Nanobody mutations against a Eubacteriales endonuclease

The target is an endonuclease from Eubacteriales: MKYNHNKNLVSNAKELRKNMTKEERHLWYDYLRYKDIRFVRQKIIGNYIVDFYCAKASLVIELDGSQHYEDKGIEYDTQRTKYLEQCGLTVVRIPNNEINSNFNGVCDYLDNLILKSLSQLR

The starting nanobody, numbered sequentially along its chain: EVQLVESGGGLVQAGGSLRLSCAASGFTVRYHHMGWYRQAPGKQRVVVASITTLGSTNYPDSVKGRFTISRDNAKNTVYLQMNSLKPEDTAVYYCAKLLGASGEALHWGQGTQVTVSS

Structure prediction before any mutation:
């Protein structure tokens, strides 16, 4: 699936990819890179940059406590999530403390979510 | 389209119990933060239970030990078990799909009335 994106955000997305948090690095390098389906980091969708995106599964994965979301507040996050849902995307948010303290549980959760998302698209 | 349909409300005597159900469609409850809010007449909606994607629960002190949130992933349904009910628990109860673990609601149900008589 292809979505409109704000081209003015390209430099911001490049900087976020260079400056990933430790939790983003943990999930990316220790799990998402090894999946059979392709995930993309810091994807621009409309006026927003999302942490991790899989087009095939119509899935956005967000880490709570990411640097680029900490100062923007609940109203911003609500509008952003509703916009992404209106685009047909499933948006899930994973607390950073679960990445840090229950990584195997996060991986099991995401495995099941990916399988569910793919089965609904067939 | 996200839909949340609450049921199980009604009239109950103080000290009694009720189990509220929330049937969800348009998404899979297992993969999202979920919660229950209530709104008493003339008051703001307040959270009374939440459950994270990984199963952690949270309750305000006013209901802790008396209310339990759970989900049945096979039925795509969220429950609120309410025990030792008090007249101050009288409210419309709403199921919600939450933004995150902090408990802010993205989507609401229509609500179910709970009335606790003394």
């Amino acid at each position: 699936m292809k979505y409109n994106h704000n081209k003015n955000l390209v430099s911001n997305a490049k900087e976020l990819r260079k400056n990933m948090t430790k939790e983003e690095r943990h999930l990316w390098y220790d799990y998402l890179r090894y999946k059979d389906i392709r995930f993309v980091r810091q994807k621009i969708i409309g006026n927003y940059i999302v942490d991790f995106y899989c087009a095939k599964a119509s899935l956005v994965i967000e880490l709570d406590g990411s640097q680029h979301y900490e100062d923007k507040g609940i109203e911003y996050d609500t509008q952003r999530t509703k916009y992404l849902e209106q685009c047909g995307l499933t948006v899930v948010r994973i607390p950073n403390n679960e990445i840090n303290s229950n990584f195997n549980g996060v991986c099991d959760y995401l495995d099941n979510l990916i399988l569910k998302s793919l089965s609904q698209l067939r | 389209e996200v839909q949340l349909v609450e049921s199980g409300g009604g009239l109950v005597q103080a000290g009694g119990s009720l189990r509220l159900s929330c049937a969800a469609s348009g998404f899979t409850v297992r993969y999202h933060h979920m919660g229950w809010y209530r709104q008493a007449p003339g008051k703001q909606r307040v959270v009374v239970a939440s459950i994270t994607t990984l199963g952690s629960t949270n309750y305000p002190d006013s209901v802790k030990g008396r209310f339990t949130i759970s989900r049945d992933n096979a039925k795509n349904t969220v429950y609120l078990q309410m025990n030792s009910l008090k007249p101050e628990d009288t409210a419309v109860y709403y199921c919600a799909k939450l933004l995150g673990a902090s408990g802010e609601a993205l989507h609401w149900g229509q609500g179910t009335q709970v009335t606790v008589s003394s």

All structures and binding verdicts here are computed predictions, and none has been checked by experiment.

Trial 1. Q: What is the predicted verdict on His32Gly, in CDR1? A: Strongly detrimental. His32 only grazes the target's strand at Thr90, Val91 and Val92, yet with glycine the nanobody cannot be placed reliably. The histidine may support the shape of its own loop. The starting design remains the parent sequence.

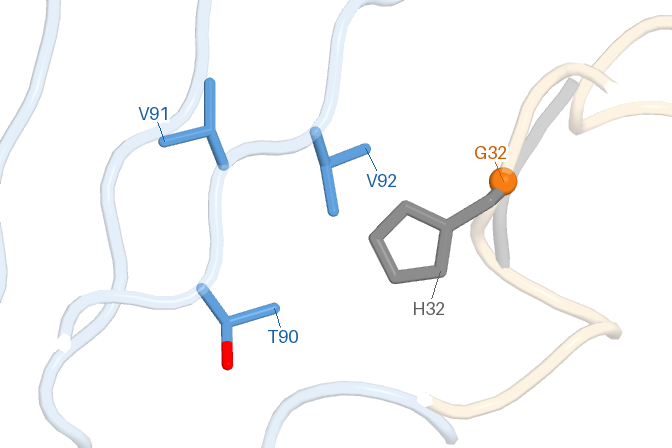
His32Gly beside target Thr90, Val91 and Val92, with the old side chain gray, the new one orange and target residues blue. In every panel, a dashed line is a polar contact in that particular model; some don't hold up in repeat predictions, and the text doesn't count them.

Trial 2. Q: Which label fits Glu104Leu, in CDR3: beneficial, detrimental or neutral? A: Detrimental, by prediction. Glu104 rests against Ile74 on a target helix. Leucine might seem a natural partner for isoleucine, but the variant has no dependable binding mode and is dropped.

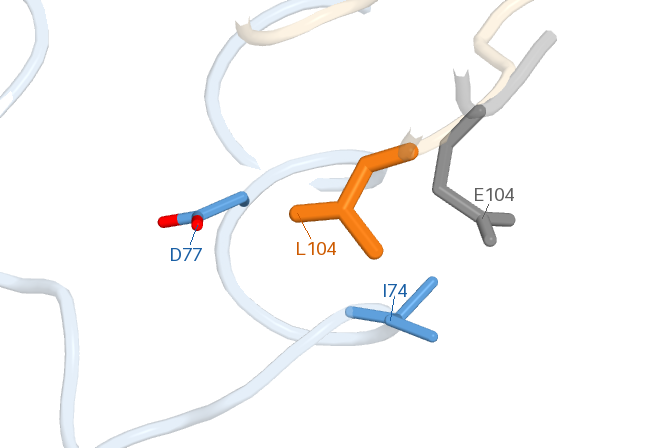
Glu104Leu with target Ile74 and Asp77.

Trial 3. Q: What does Thr53Pro, in CDR2, do to predicted affinity? A: It raises it greatly. Both residues lie against target Tyr109. The binder's Leu54 gains contact with target Gly105, while its Leu106 loses a backbone hydrogen bond to target Lys82. Proline restricts the backbone and may favor a loop shape that fits this helix. This becomes the parent sequence.

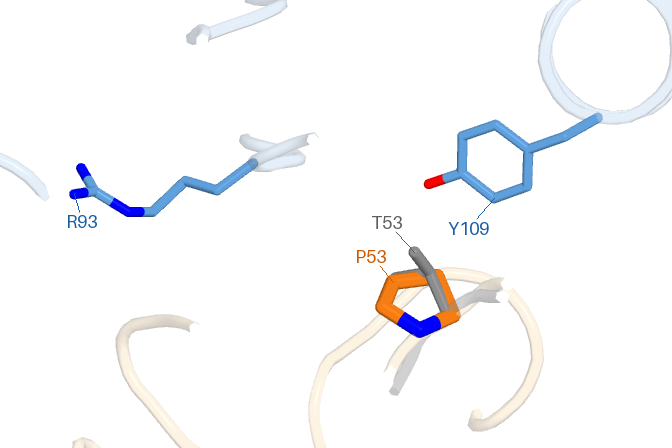
Thr53Pro with target Arg93 and Tyr109.

Trial 4. Q: What is the verdict on His33Gln, in CDR1? A: Strongly detrimental in the model. His33 hydrogen-bonds to the backbone of target Arg93 and leans on Pro95. Glutamine can also form hydrogen bonds, but gives no convincing complex, perhaps because it lacks a rigid ring to set against the proline.

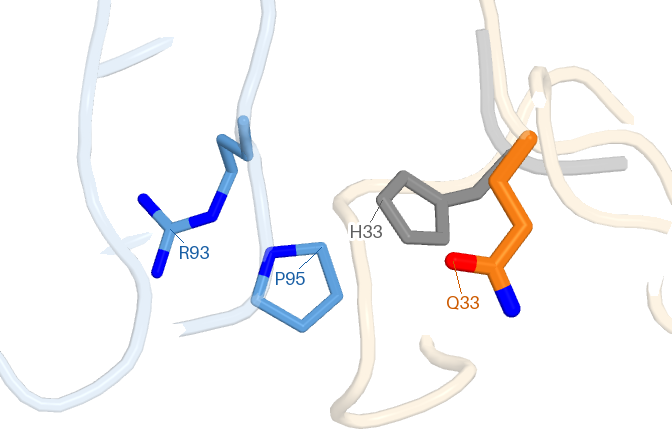
His33Gln with target Arg93 and Pro95.

Trial 5. Q: Is Leu99Arg, in CDR3, beneficial, detrimental or neutral? A: It is predicted to be highly detrimental. Leu99 nestles among target Asp77, Thr81 and Arg93, with a backbone hydrogen bond to the last. The variant has no reliable placement. A long, positive side chain probably fits poorly beside target Arg93, even with an aspartate nearby.

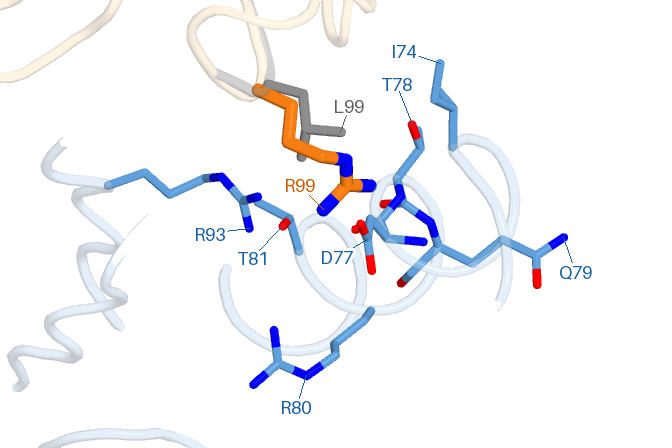
Leu99Arg overlaid on the parent's pose, with target residues including Asp77, Thr81 and Arg93.

Trial 6. Q: How does His107Arg, in CDR3, affect computed affinity? A: It lowers it. The histidine's hydrogen bond to target Glu85 becomes a salt bridge. That looks favorable, so the contacts do not explain the decline.

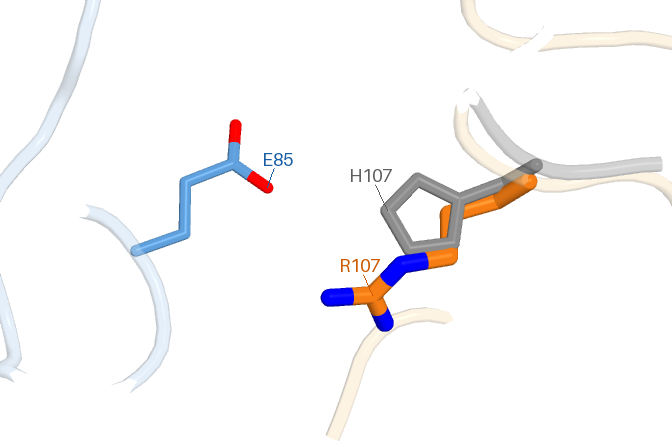
His107Arg with target Glu85.

Trial 7. Q: And the verdict on His107Lys? A: Detrimental, as modelled. Lysine gives up the hydrogen bond to target Glu85 and finds no lasting partner. Both long, positive replacements fare worse, suggesting that histidine's compact shape suits this spot better than added charge.

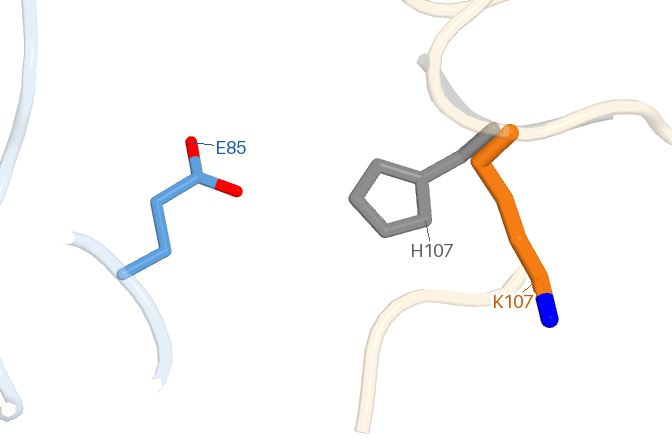
His107Lys with target Glu85.

Trial 8. Q: Choose a label for Pro53Tyr, in CDR2: beneficial, detrimental or neutral. A: Neutral, by prediction. Tyrosine keeps the contact with target Tyr109 and adds Ile94, Pro95 and Glu98, and the backbone bond between binder Leu106 and target Lys82 returns. However, binder His33 loses target Pro95, and binder Leu54 loses target Glu98 and Gly105. The ring's broader packing may simply offset these losses and proline's rigidity. The parent sequence keeps Pro53.

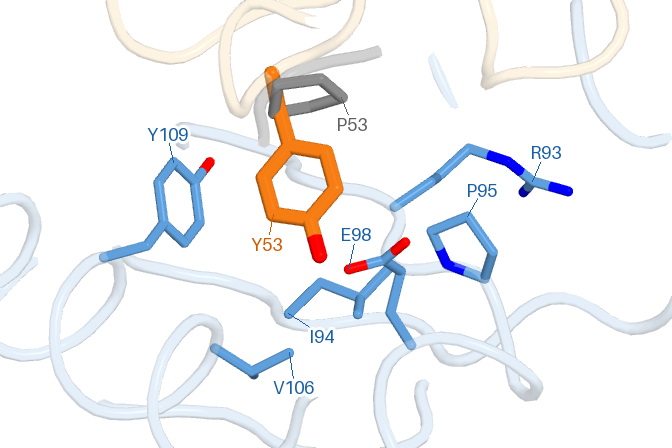
Pro53Tyr with target residues including Ile94, Pro95, Glu98 and Tyr109.

Trial 9. Q: What does His32Asn, in CDR1, do to expected affinity? A: It lowers it sharply. Asparagine is polar like histidine, but leaves the binding mode unresolved, as glycine does. The faint contact with target Thr90 through Val92 cannot explain this, which again hints at a structural role for the ring.

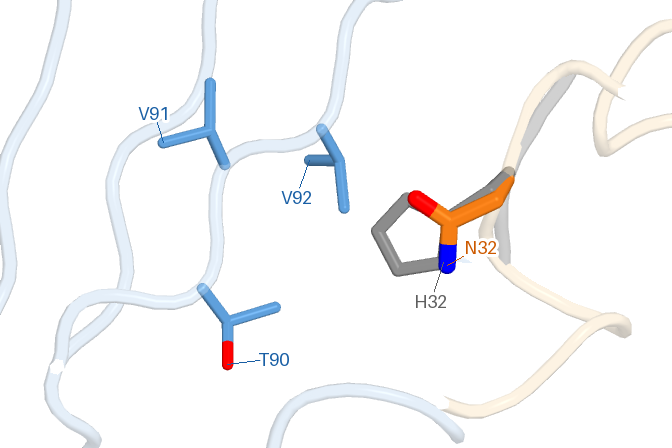
His32Asn with target Thr90, Val91 and Val92.

Trial 10. Q: What is the verdict on Glu104Leu, in CDR3, now that Pro53 is present? A: Strongly detrimental in the prediction. Glutamate still touches target Ile74 in the parent, and leucine again yields no trustworthy complex. Charge or polarity may matter in a way this contact does not reveal.

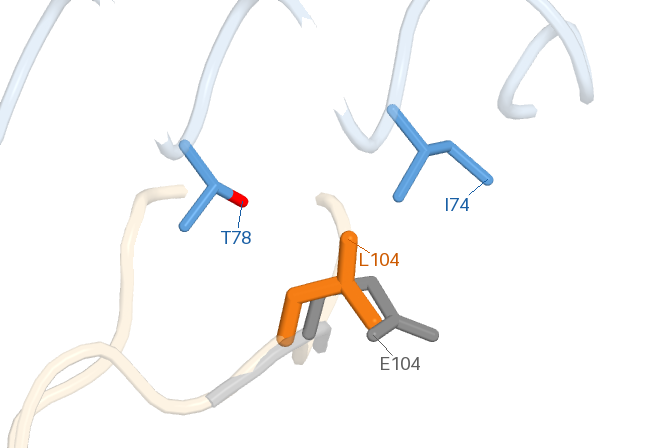
Glu104Leu with target Ile74 and Thr78.

Trial 11. Q: Is Lys97Asn, at the base of CDR3, beneficial, detrimental or neutral? A: The model finds it highly detrimental. Lys97 forms a salt bridge with target Glu85, which the short, uncharged asparagine cannot reproduce. The nanobody's placement becomes uncertain, suggesting that this charge pair is an anchor.

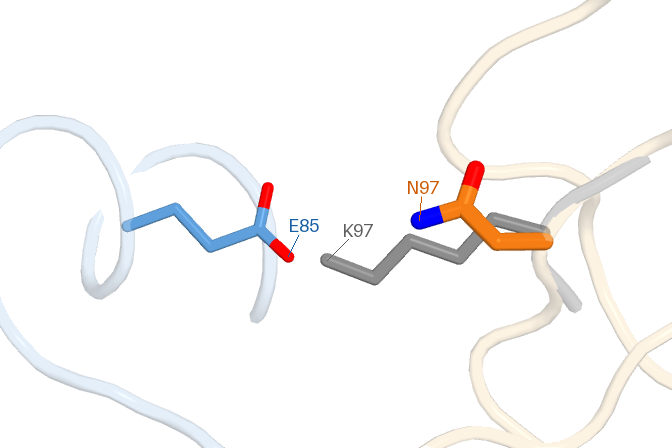
Lys97Asn overlaid on the parent's pose, with target Glu85.

Trial 12. Q: What does Arg30Glu, in CDR1, do to predicted affinity? A: It raises it. Arginine only brushes target Tyr109 and Asn112, whereas glutamate forms a salt bridge with target Lys116 and a backbone hydrogen bond to Tyr109. The binder's Tyr31 shifts, leaving target Tyr109 and Asn112 and gaining Thr90. Matching the lysine's positive charge probably drives the improvement. Glu30 joins the parent sequence.

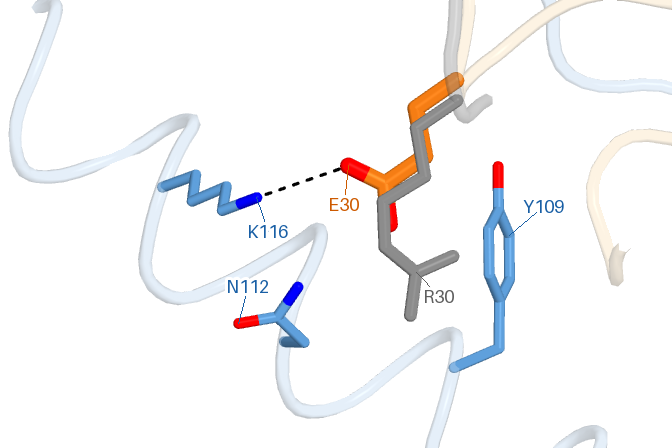
Arg30Glu with target Tyr109, Asn112 and Lys116.

Trial 13. Q: What is the verdict on Ala101Leu, in CDR3? A: Beneficial, as computed. The backbone hydrogen bond to target Asp64 survives, and the larger side chain settles against Asp64 and Pro95. Binder Thr52 also meets target Pro95, and binder Ser102 meets target Ile74. Leucine appears to fill space that alanine leaves empty, and it is carried forward.

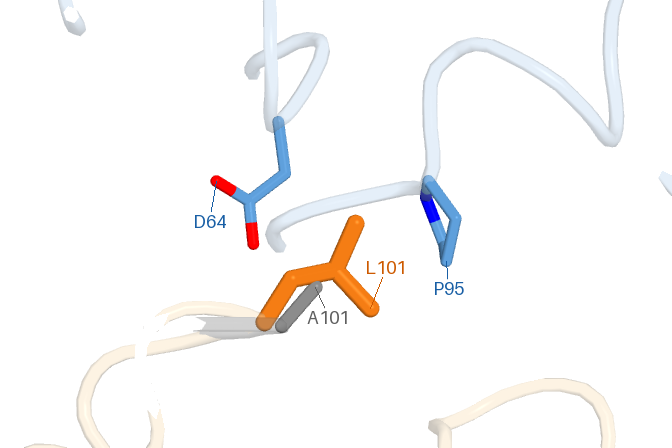
Ala101Leu with target Asp64 and Pro95.

Trial 14. Q: Which label fits Leu106Asp, in CDR3: beneficial, detrimental or neutral? A: Strongly detrimental, by prediction. Leucine sits against target Thr78, while aspartate hardly reaches Thr78 or Thr81. Binder Leu99 loses its packing against target Arg93, binder Ser102 leaves target Ile74, and binder Glu104 comes close to the similarly charged target Asp77. Lost nonpolar contact and repulsion may both contribute.

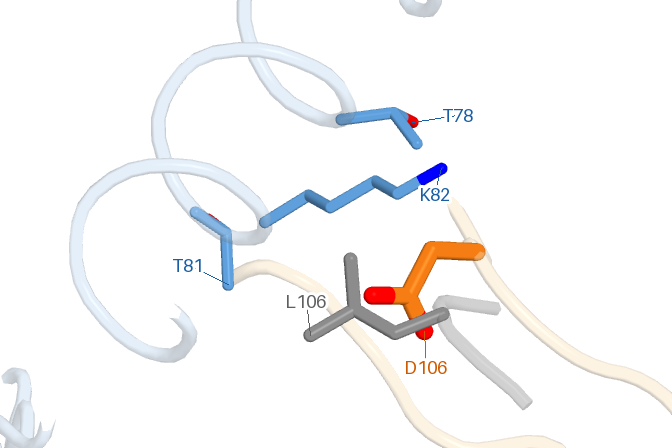
Leu106Asp with target Thr78, Thr81 and Lys82.

Trial 15. Q: How does His33Trp, in CDR1, affect modelled affinity? A: It lowers it. Tryptophan preserves the hydrogen bond to the backbone of target Arg93 and the contact with Pro95, but binder Thr52 and Leu101 both lose touch with that proline. Taken with the glutamine result, this suggests a need for a ring small enough to leave its neighbors room.

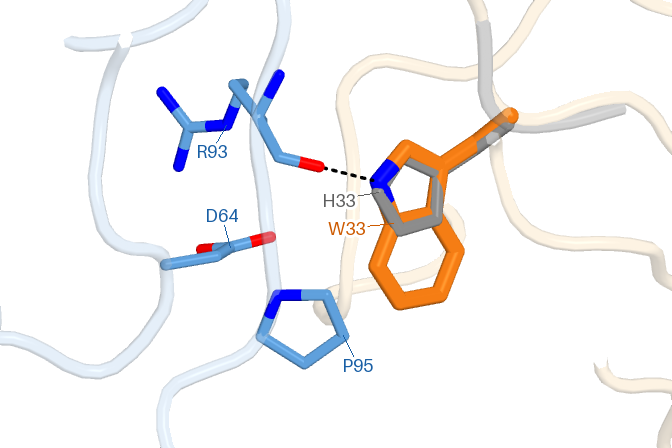
His33Trp with target Asp64, Arg93 and Pro95.

Trial 16. Q: What is the verdict on Leu54Tyr, in CDR2? A: Strongly detrimental in the model. Leucine fits among target Ile94, Glu98, Val106 and Tyr109, and tyrosine keeps only Glu98 and Tyr109. Binder Glu30 loses its salt bridge and backbone hydrogen bond, while binder Tyr31 returns to its earlier contacts. The ring is probably too bulky for this largely hydrophobic hollow, with effects reaching CDR1.

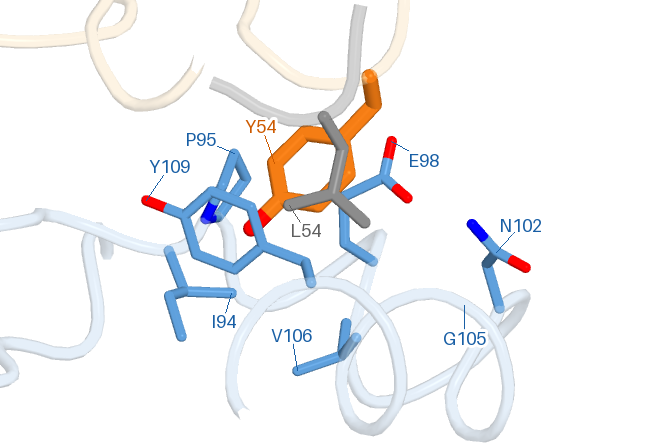
Leu54Tyr with target residues including Ile94, Glu98, Val106 and Tyr109.

The best design carries Arg30Glu + Thr53Pro + Ala101Leu and has a confidently predicted interface, rated far above the starting one: EVQLVESGGGLVQAGGSLRLSCAASGFTVEYHHMGWYRQAPGKQRVVVASITPLGSTNYPDSVKGRFTISRDNAKNTVYLQMNSLKPEDTAVYYCAKLLGLSGEALHWGQGTQVTVSS

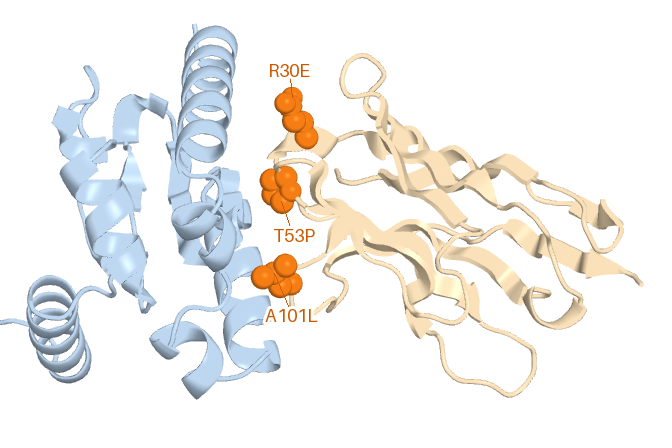
The final complex, with the target pale blue, the binder pale orange and the side chains of Glu30, Pro53 and Leu101 as orange spheres.

The predictions favor a binder that meets this target's charges with Lys97 at target Glu85 and Glu30 at target Lys116. They also favor a compact, hydrogen-bonding ring, His33, against target Arg93 and Pro95. Binder leucines supply much of the packing: Leu54 by target Ile94 and Val106, Leu99 between the Asp77 helix and Arg93, Leu101 over Asp64 and Pro95, and Leu106 on Thr78. At binder position 53, proline does much better than threonine, and tyrosine does about as well as proline.

They argue against larger aromatics at binder positions 33 and 54, charged replacements at 99 and 106, and long, positive side chains at 107. They also favor keeping the binder's His32 and Glu104, whose modest contacts understate how poorly the tested replacements fare.